The binder covers a mostly helical face of a bacterial YqcC-like domain-containing protein, where hydrophobic side chains lie among charged and polar ones.

The target's sequence: MADQHLAIAHTLRAITAEMQRQKMWQDKPPTAEQLGSKLPFCVDTLTFVQWLQWIMFPRLFVIIETASTLPNNSNMANMAEQALKSETADTEKLLALVVQLDKDINGH

The starting binder, a nanobody: EVKLVESGGGLVQPGGSLRLSCAASGSNVKFFFMGWYRQTPGKQRDLVADIVGSSVIDYGDSVKGRFTISRDNTKNTVYLQMNSLKPEDTAVYYCYGITDTSLIYWGQGTQVTVSS

Residues are numbered sequentially along each chain, not by an antibody scheme. Every structure and outcome here is computed, and none has been checked by experiment.

One stretch of the covered face runs from target Leu6 through Arg13 to Gln20, and another from Gln53 through Phe61 to Glu65, with Trp25 contributed by a loop. Each mutant adds one binder edit to the template, the best design so far, and is compared with it.

Q: Binder Phe33, in CDR1, rests against target Leu12 and Arg13. Would the phenylalanine 33 to aspartate mutant bind the target better or worse than the template?

A: Worse, by prediction. No reliable pose emerges. A carboxylate might seem a good partner for arginine, but it probably cannot replace the ring's broad nonpolar surface.

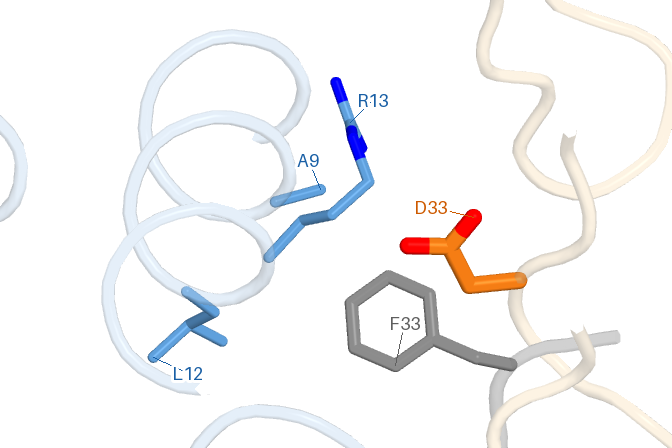
Phenylalanine 33 to aspartate beside target Ala9, Leu12 and Arg13, with the old side chain gray, the new one orange and target residues blue. Dashes in these pictures mark polar contacts in a single prediction; the description keeps to bonds found in a majority of the models.

Q: In CDR3, Ser102 lies against target Gln53 and Trp54 and hydrogen-bonds with Gln53. Is binding preserved on changing serine 102 to arginine?

A: No, predicted binding is reduced, and the binder's placement becomes uncertain. Arginine is probably too long for a niche where serine bonds close to the target's backbone.

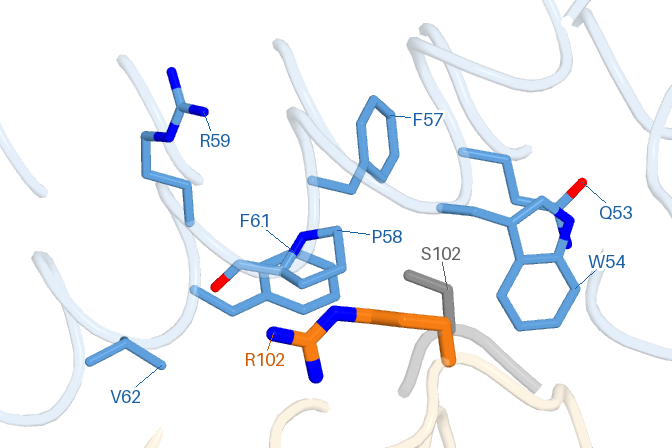
Serine 102 to arginine, with target Gln53, Trp54 and Phe57.

Q: Gly53, in the binder's CDR2, only grazes target Phe61. What is your call on glycine 53 to leucine: keep, cut or indifferent?

A: Cut; modelled binding worsens, with no dependable pose. The loop may need glycine's backbone freedom, or may lack room for a side chain.

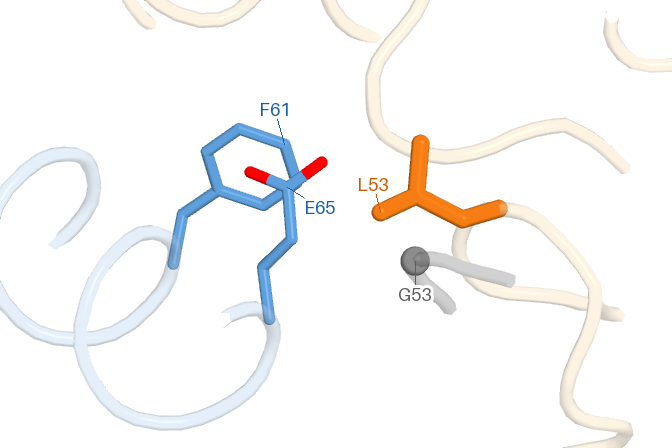
Glycine 53 to leucine, overlaid on the template's pose, with target Phe61 and Glu65.

Q: Back to Phe33, against target Leu12 and Arg13. Does changing phenylalanine 33 to tyrosine loosen the binder's hold?

A: Yes, the predicted hold is reduced, and no convincing complex forms. Tyrosine adds only a hydroxyl, which suggests a site too snug or too nonpolar to accept it.

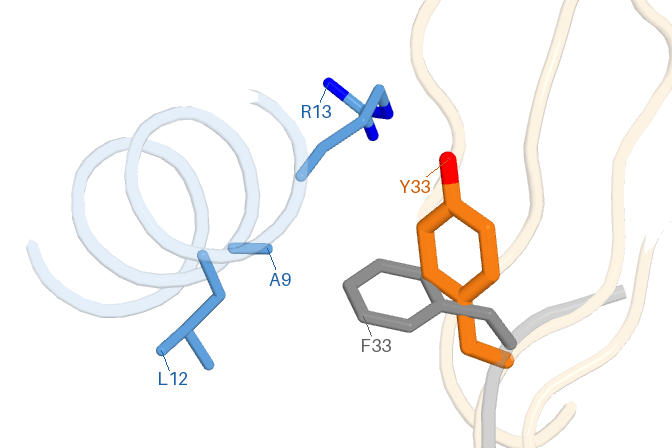
Phenylalanine 33 to tyrosine, overlaid on the template's pose, with target Ala9, Leu12 and Arg13.

Q: Its CDR1 neighbor Phe32 nestles among target Leu12, Phe61 and Ile64. Is binding better or worse with phenylalanine 32 to arginine?

A: It is computed to be worse, with no trustworthy pose. These three partners are hydrophobic, so the edit likely trades a well-fitted ring for a charge that is costly to bury.

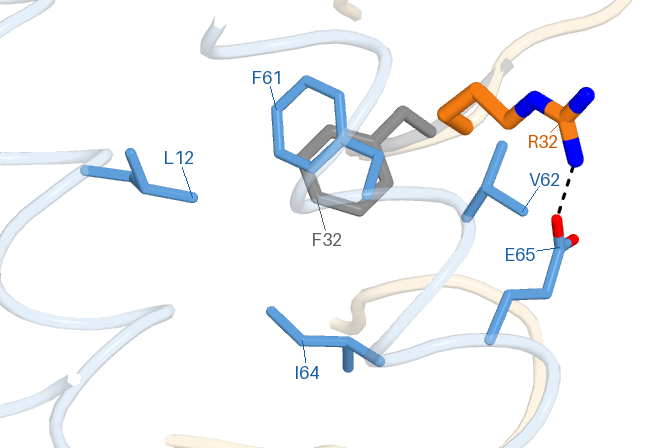
Phenylalanine 32 to arginine, with target Leu12, Phe61, Ile64 and Glu65.

Q: Val52, in CDR2, touches target Ala9 and Ile64. Does binding survive valine 52 to isoleucine?

A: It survives and improves in the prediction, so this mutant becomes the template. Ile52 touches only Ala9, which binder Phe33 now also reaches. Both CDR1 phenylalanines leave target Leu12, and binder Lys30 no longer rests on target Phe61. The extra carbon may settle the binder more comfortably, but the contacts alone do not explain the gain.

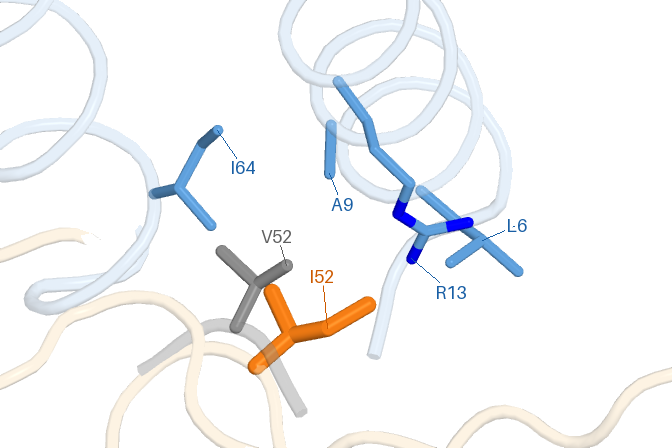
Valine 52 to isoleucine, with target Leu6, Ala9, Arg13 and Ile64.

Q: Asp50, in CDR2, forms a salt bridge with target Arg13. Keep, cut or indifferent on aspartate 50 to methionine?

A: Cut; predicted binding worsens sharply, and the pose is no longer credible. Methionine is longer and uncharged, so it probably spoils both the fit and the pairing with arginine.

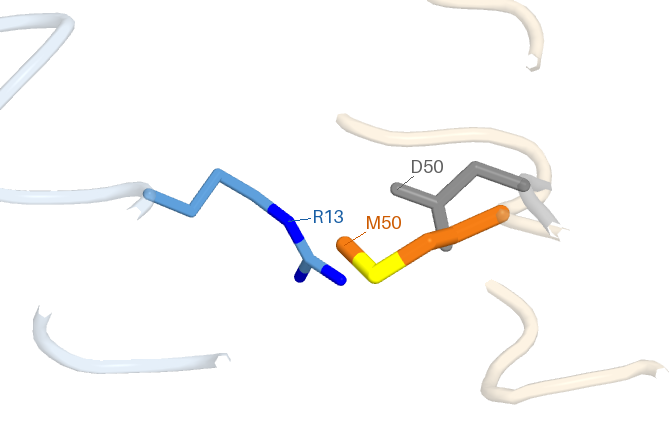
Aspartate 50 to methionine, overlaid on the template's pose, with target Arg13.

Q: In this template, CDR3's Asp100 merely brushes target Pro58 and Phe61. May I ask whether aspartate 100 to arginine weakens the hold?

A: No, the modelled hold becomes firmer, and the edit joins the template. Arg100 lies against target Glu65 and forms a salt bridge with it. Binder Phe32 also reaches Glu65, Phe33 trades target Ala9 for Leu12, and Asp58 loses its hydrogen bond to target His10. The gain could come from the new bridge, or from removing a negative charge near the glutamate.

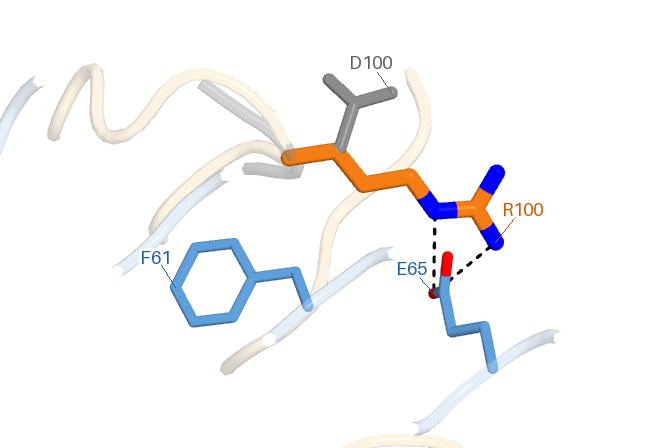
Aspartate 100 to arginine, with target Phe61 and Glu65.

Q: Binder Asp50 now presses against target Arg13. Would aspartate 50 to asparagine bind better or worse?

A: Far worse, as computed, and without a reliable pose. Asparagine is nearly the same shape but neutral, which suggests that the negative charge matters here.

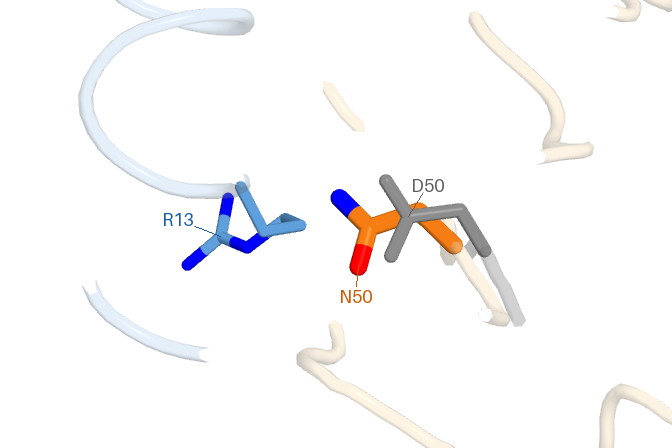
Aspartate 50 to asparagine, overlaid on the template's pose, with target Arg13.

Q: Binder Phe32 now contacts target Phe61, Ile64 and Glu65. Is binding preserved with phenylalanine 32 to methionine?

A: No, predicted binding is greatly reduced. Met32 retains only Phe61, and binder Arg100 no longer lies snugly against Glu65, although Val56 picks up target Leu6. Being hydrophobic seems insufficient, since a flexible chain does not span this patch as the flat ring does.

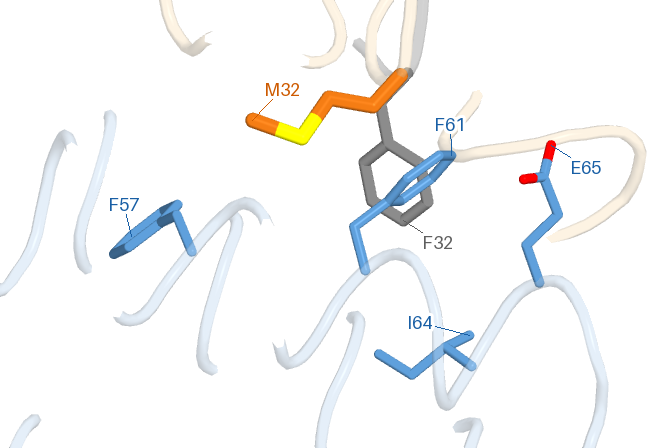
Phenylalanine 32 to methionine, with target Phe57, Phe61, Ile64 and Glu65.

Q: Thr99, in CDR3, has only glancing contact with target Phe61. What is the call on threonine 99 to aspartate?

A: Indifferent; modelled binding is flat, and the template stays. Asp99 is just as marginal to the interface, which probably explains the tolerance. Binder Leu47 slips off target Arg13 at no evident cost.

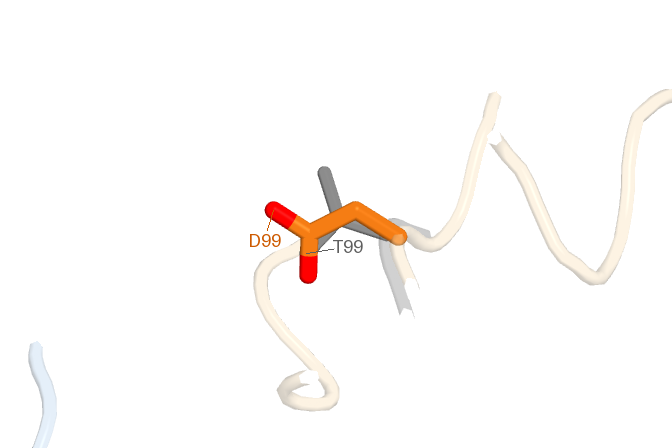
Threonine 99 to aspartate, with no target residue near enough to be drawn.

Q: Consider binder Asp50 again, resting on target Arg13. Does aspartate 50 to tyrosine reduce the hold?

A: Yes, the predicted hold is much reduced, and no settled pose is found. Aromatic rings can stack on arginine, but here the added bulk and lost charge apparently outweigh any such benefit.

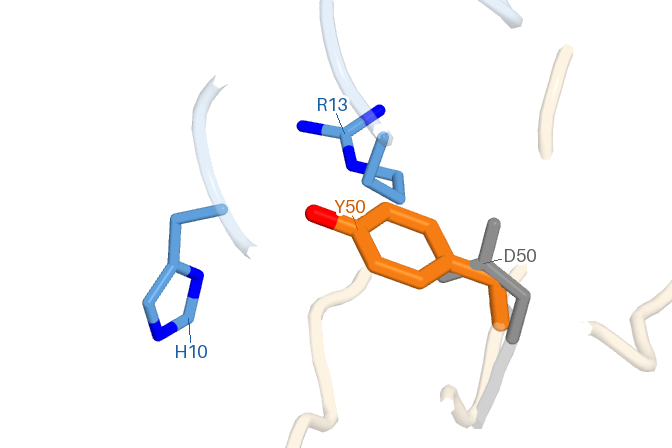
Aspartate 50 to tyrosine, overlaid on the template's pose, with target His10 and Arg13.

Q: Ile104, in CDR3, leans on target Trp25. Better or worse with isoleucine 104 to leucine?

A: Far better by prediction, and this becomes the template. Leu104 touches both Trp25 and Gln20 of the target. Elsewhere, binder Asp58 regains its hydrogen bond to His10, Val56 reaches Met1, Phe33 shifts from Leu12 to Ala9, and Ile98 leaves Trp25. Leucine is the same size as isoleucine but branches farther from the backbone, so a better match of shape may reseat the whole binder.

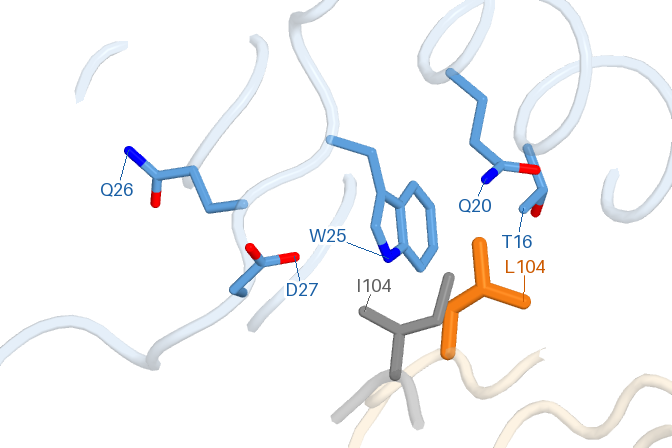
Isoleucine 104 to leucine, with target Thr16, Gln20 and Trp25.

Q: Binder Arg100 lies against target Glu65 in a salt bridge. Is binding preserved on changing arginine 100 to threonine?

A: Yes, predicted binding is essentially preserved, and the template keeps its arginine. Thr100 only skims target Pro58 and Phe61, while binder Lys30 takes up a salt bridge with Glu65. Lysine may be compensating, or arginine's earlier benefit may have come mainly from removing aspartate.

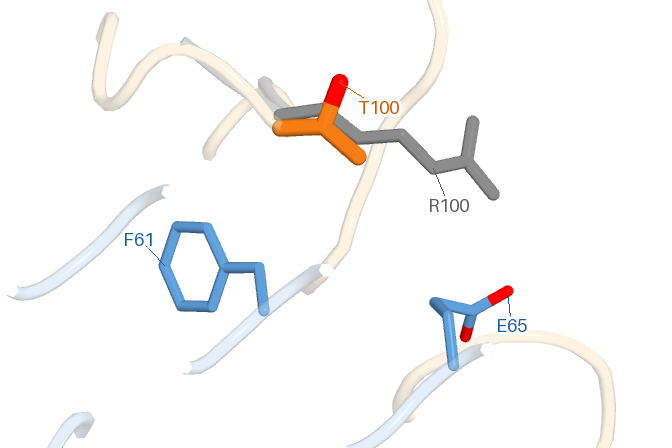
Arginine 100 to threonine, with target Phe61 and Glu65.

Q: Binder Gly53 now sits just within reach of target Glu65. Keep, cut or indifferent on glycine 53 to tyrosine?

A: Cut; computed binding worsens greatly, and the binder cannot be placed with confidence. As with leucine, crowding or backbone strain is the likely cause.

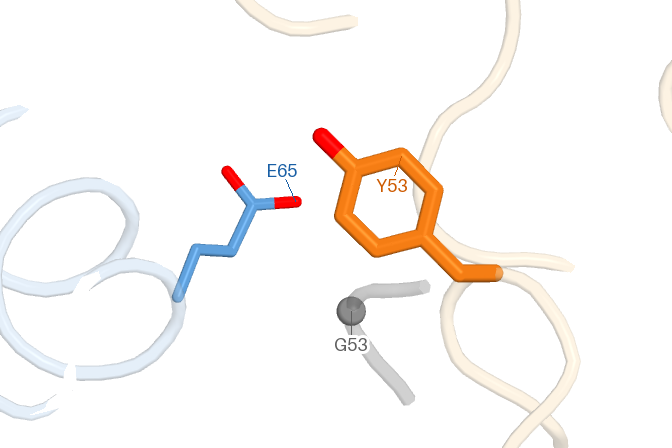
Glycine 53 to tyrosine, overlaid on the template's pose, with target Glu65.

Q: Binder Phe33 now spans target Ala9, Arg13 and Phe61. Might phenylalanine 33 to methionine weaken the hold?

A: Yes, the modelled hold is far weaker. Met33 keeps only Arg13, and binder Trp106 leaves target Gln20. New contacts from binder Asp58 to Arg13, and from Ile98 and Ser102 to Trp25, do not make up the loss. Taken with aspartate and tyrosine, this points to a need for a plain aromatic ring.

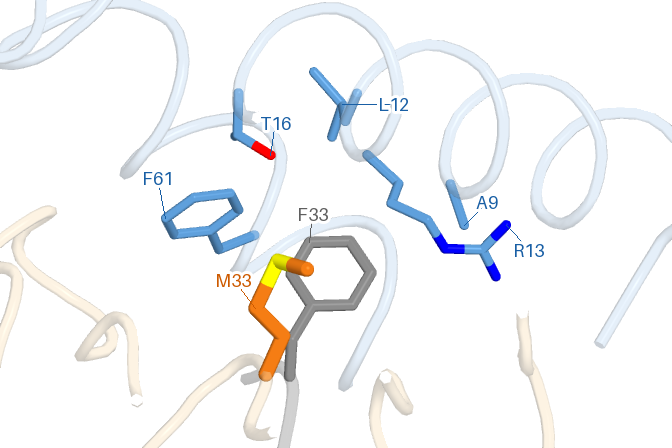
Phenylalanine 33 to methionine, with target Ala9, Leu12, Arg13, Thr16 and Phe61.

Q: In this template, binder Asp50 makes a salt bridge with target Arg13. Would aspartate 50 to glutamate bind better or worse?

A: Far worse, in the prediction. Glu50 still forms the bridge and lies against Arg13, but binder Phe33 moves from Ala9 to Leu12, Val56 loses Met1 and Trp106 loses Gln20. The extra carbon probably nudges the binder out of register, so length appears to matter along with charge.

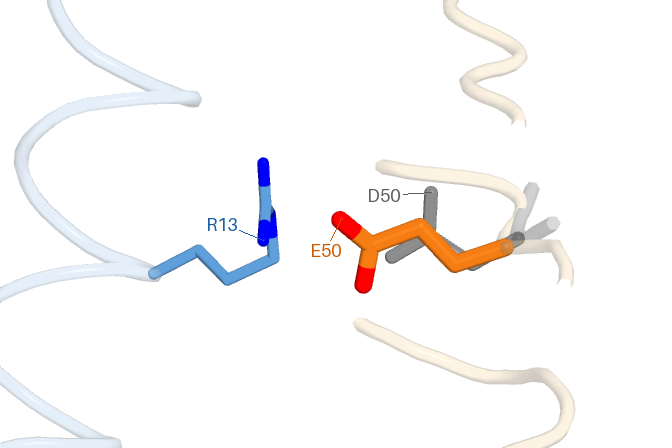
Aspartate 50 to glutamate, with target Arg13.

The best design overall carries three edits: valine 52 to isoleucine, aspartate 100 to arginine and isoleucine 104 to leucine. It is predicted to bind far better than the starting nanobody, with a confidently modelled interface.

Its sequence: EVKLVESGGGLVQPGGSLRLSCAASGSNVKFFFMGWYRQTPGKQRDLVADIIGSSVIDYGDSVKGRFTISRDNTKNTVYLQMNSLKPEDTAVYYCYGITRTSLLYWGQGTQVTVSS

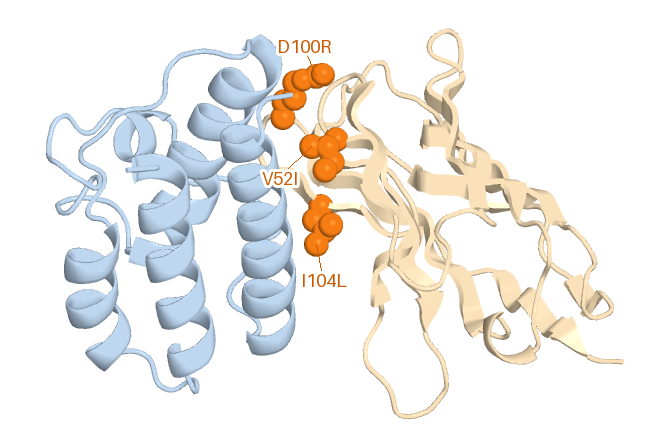
The whole final complex, with the target pale blue, the binder pale orange and the side chains that differ from the start as orange spheres.

So what does this target want? The predictions favor phenylalanine at binder positions 32 and 33, the first covering target Phe61, Ile64 and Glu65, the second spanning Ala9, Arg13 and Phe61. They favor the short, negative aspartate at 50 opposite target Arg13, which also pairs with binder Asp58, a position left untested.

Around that core, they favor isoleucine at 52 against target Ala9 and, strongly, leucine at 104 against Gln20 and Trp25. The binder's Gly53 and Ser102 seem best left small, the serine bonding to target Gln53. Position 100 does about as well with threonine as with arginine, and position 99 tolerates aspartate.

The predictions disfavor charges or flexible chains in place of the two rings, a hydroxyl on ring 33, bulk at 53 or 102, aspartate at 100, and either extra length or loss of charge at 50.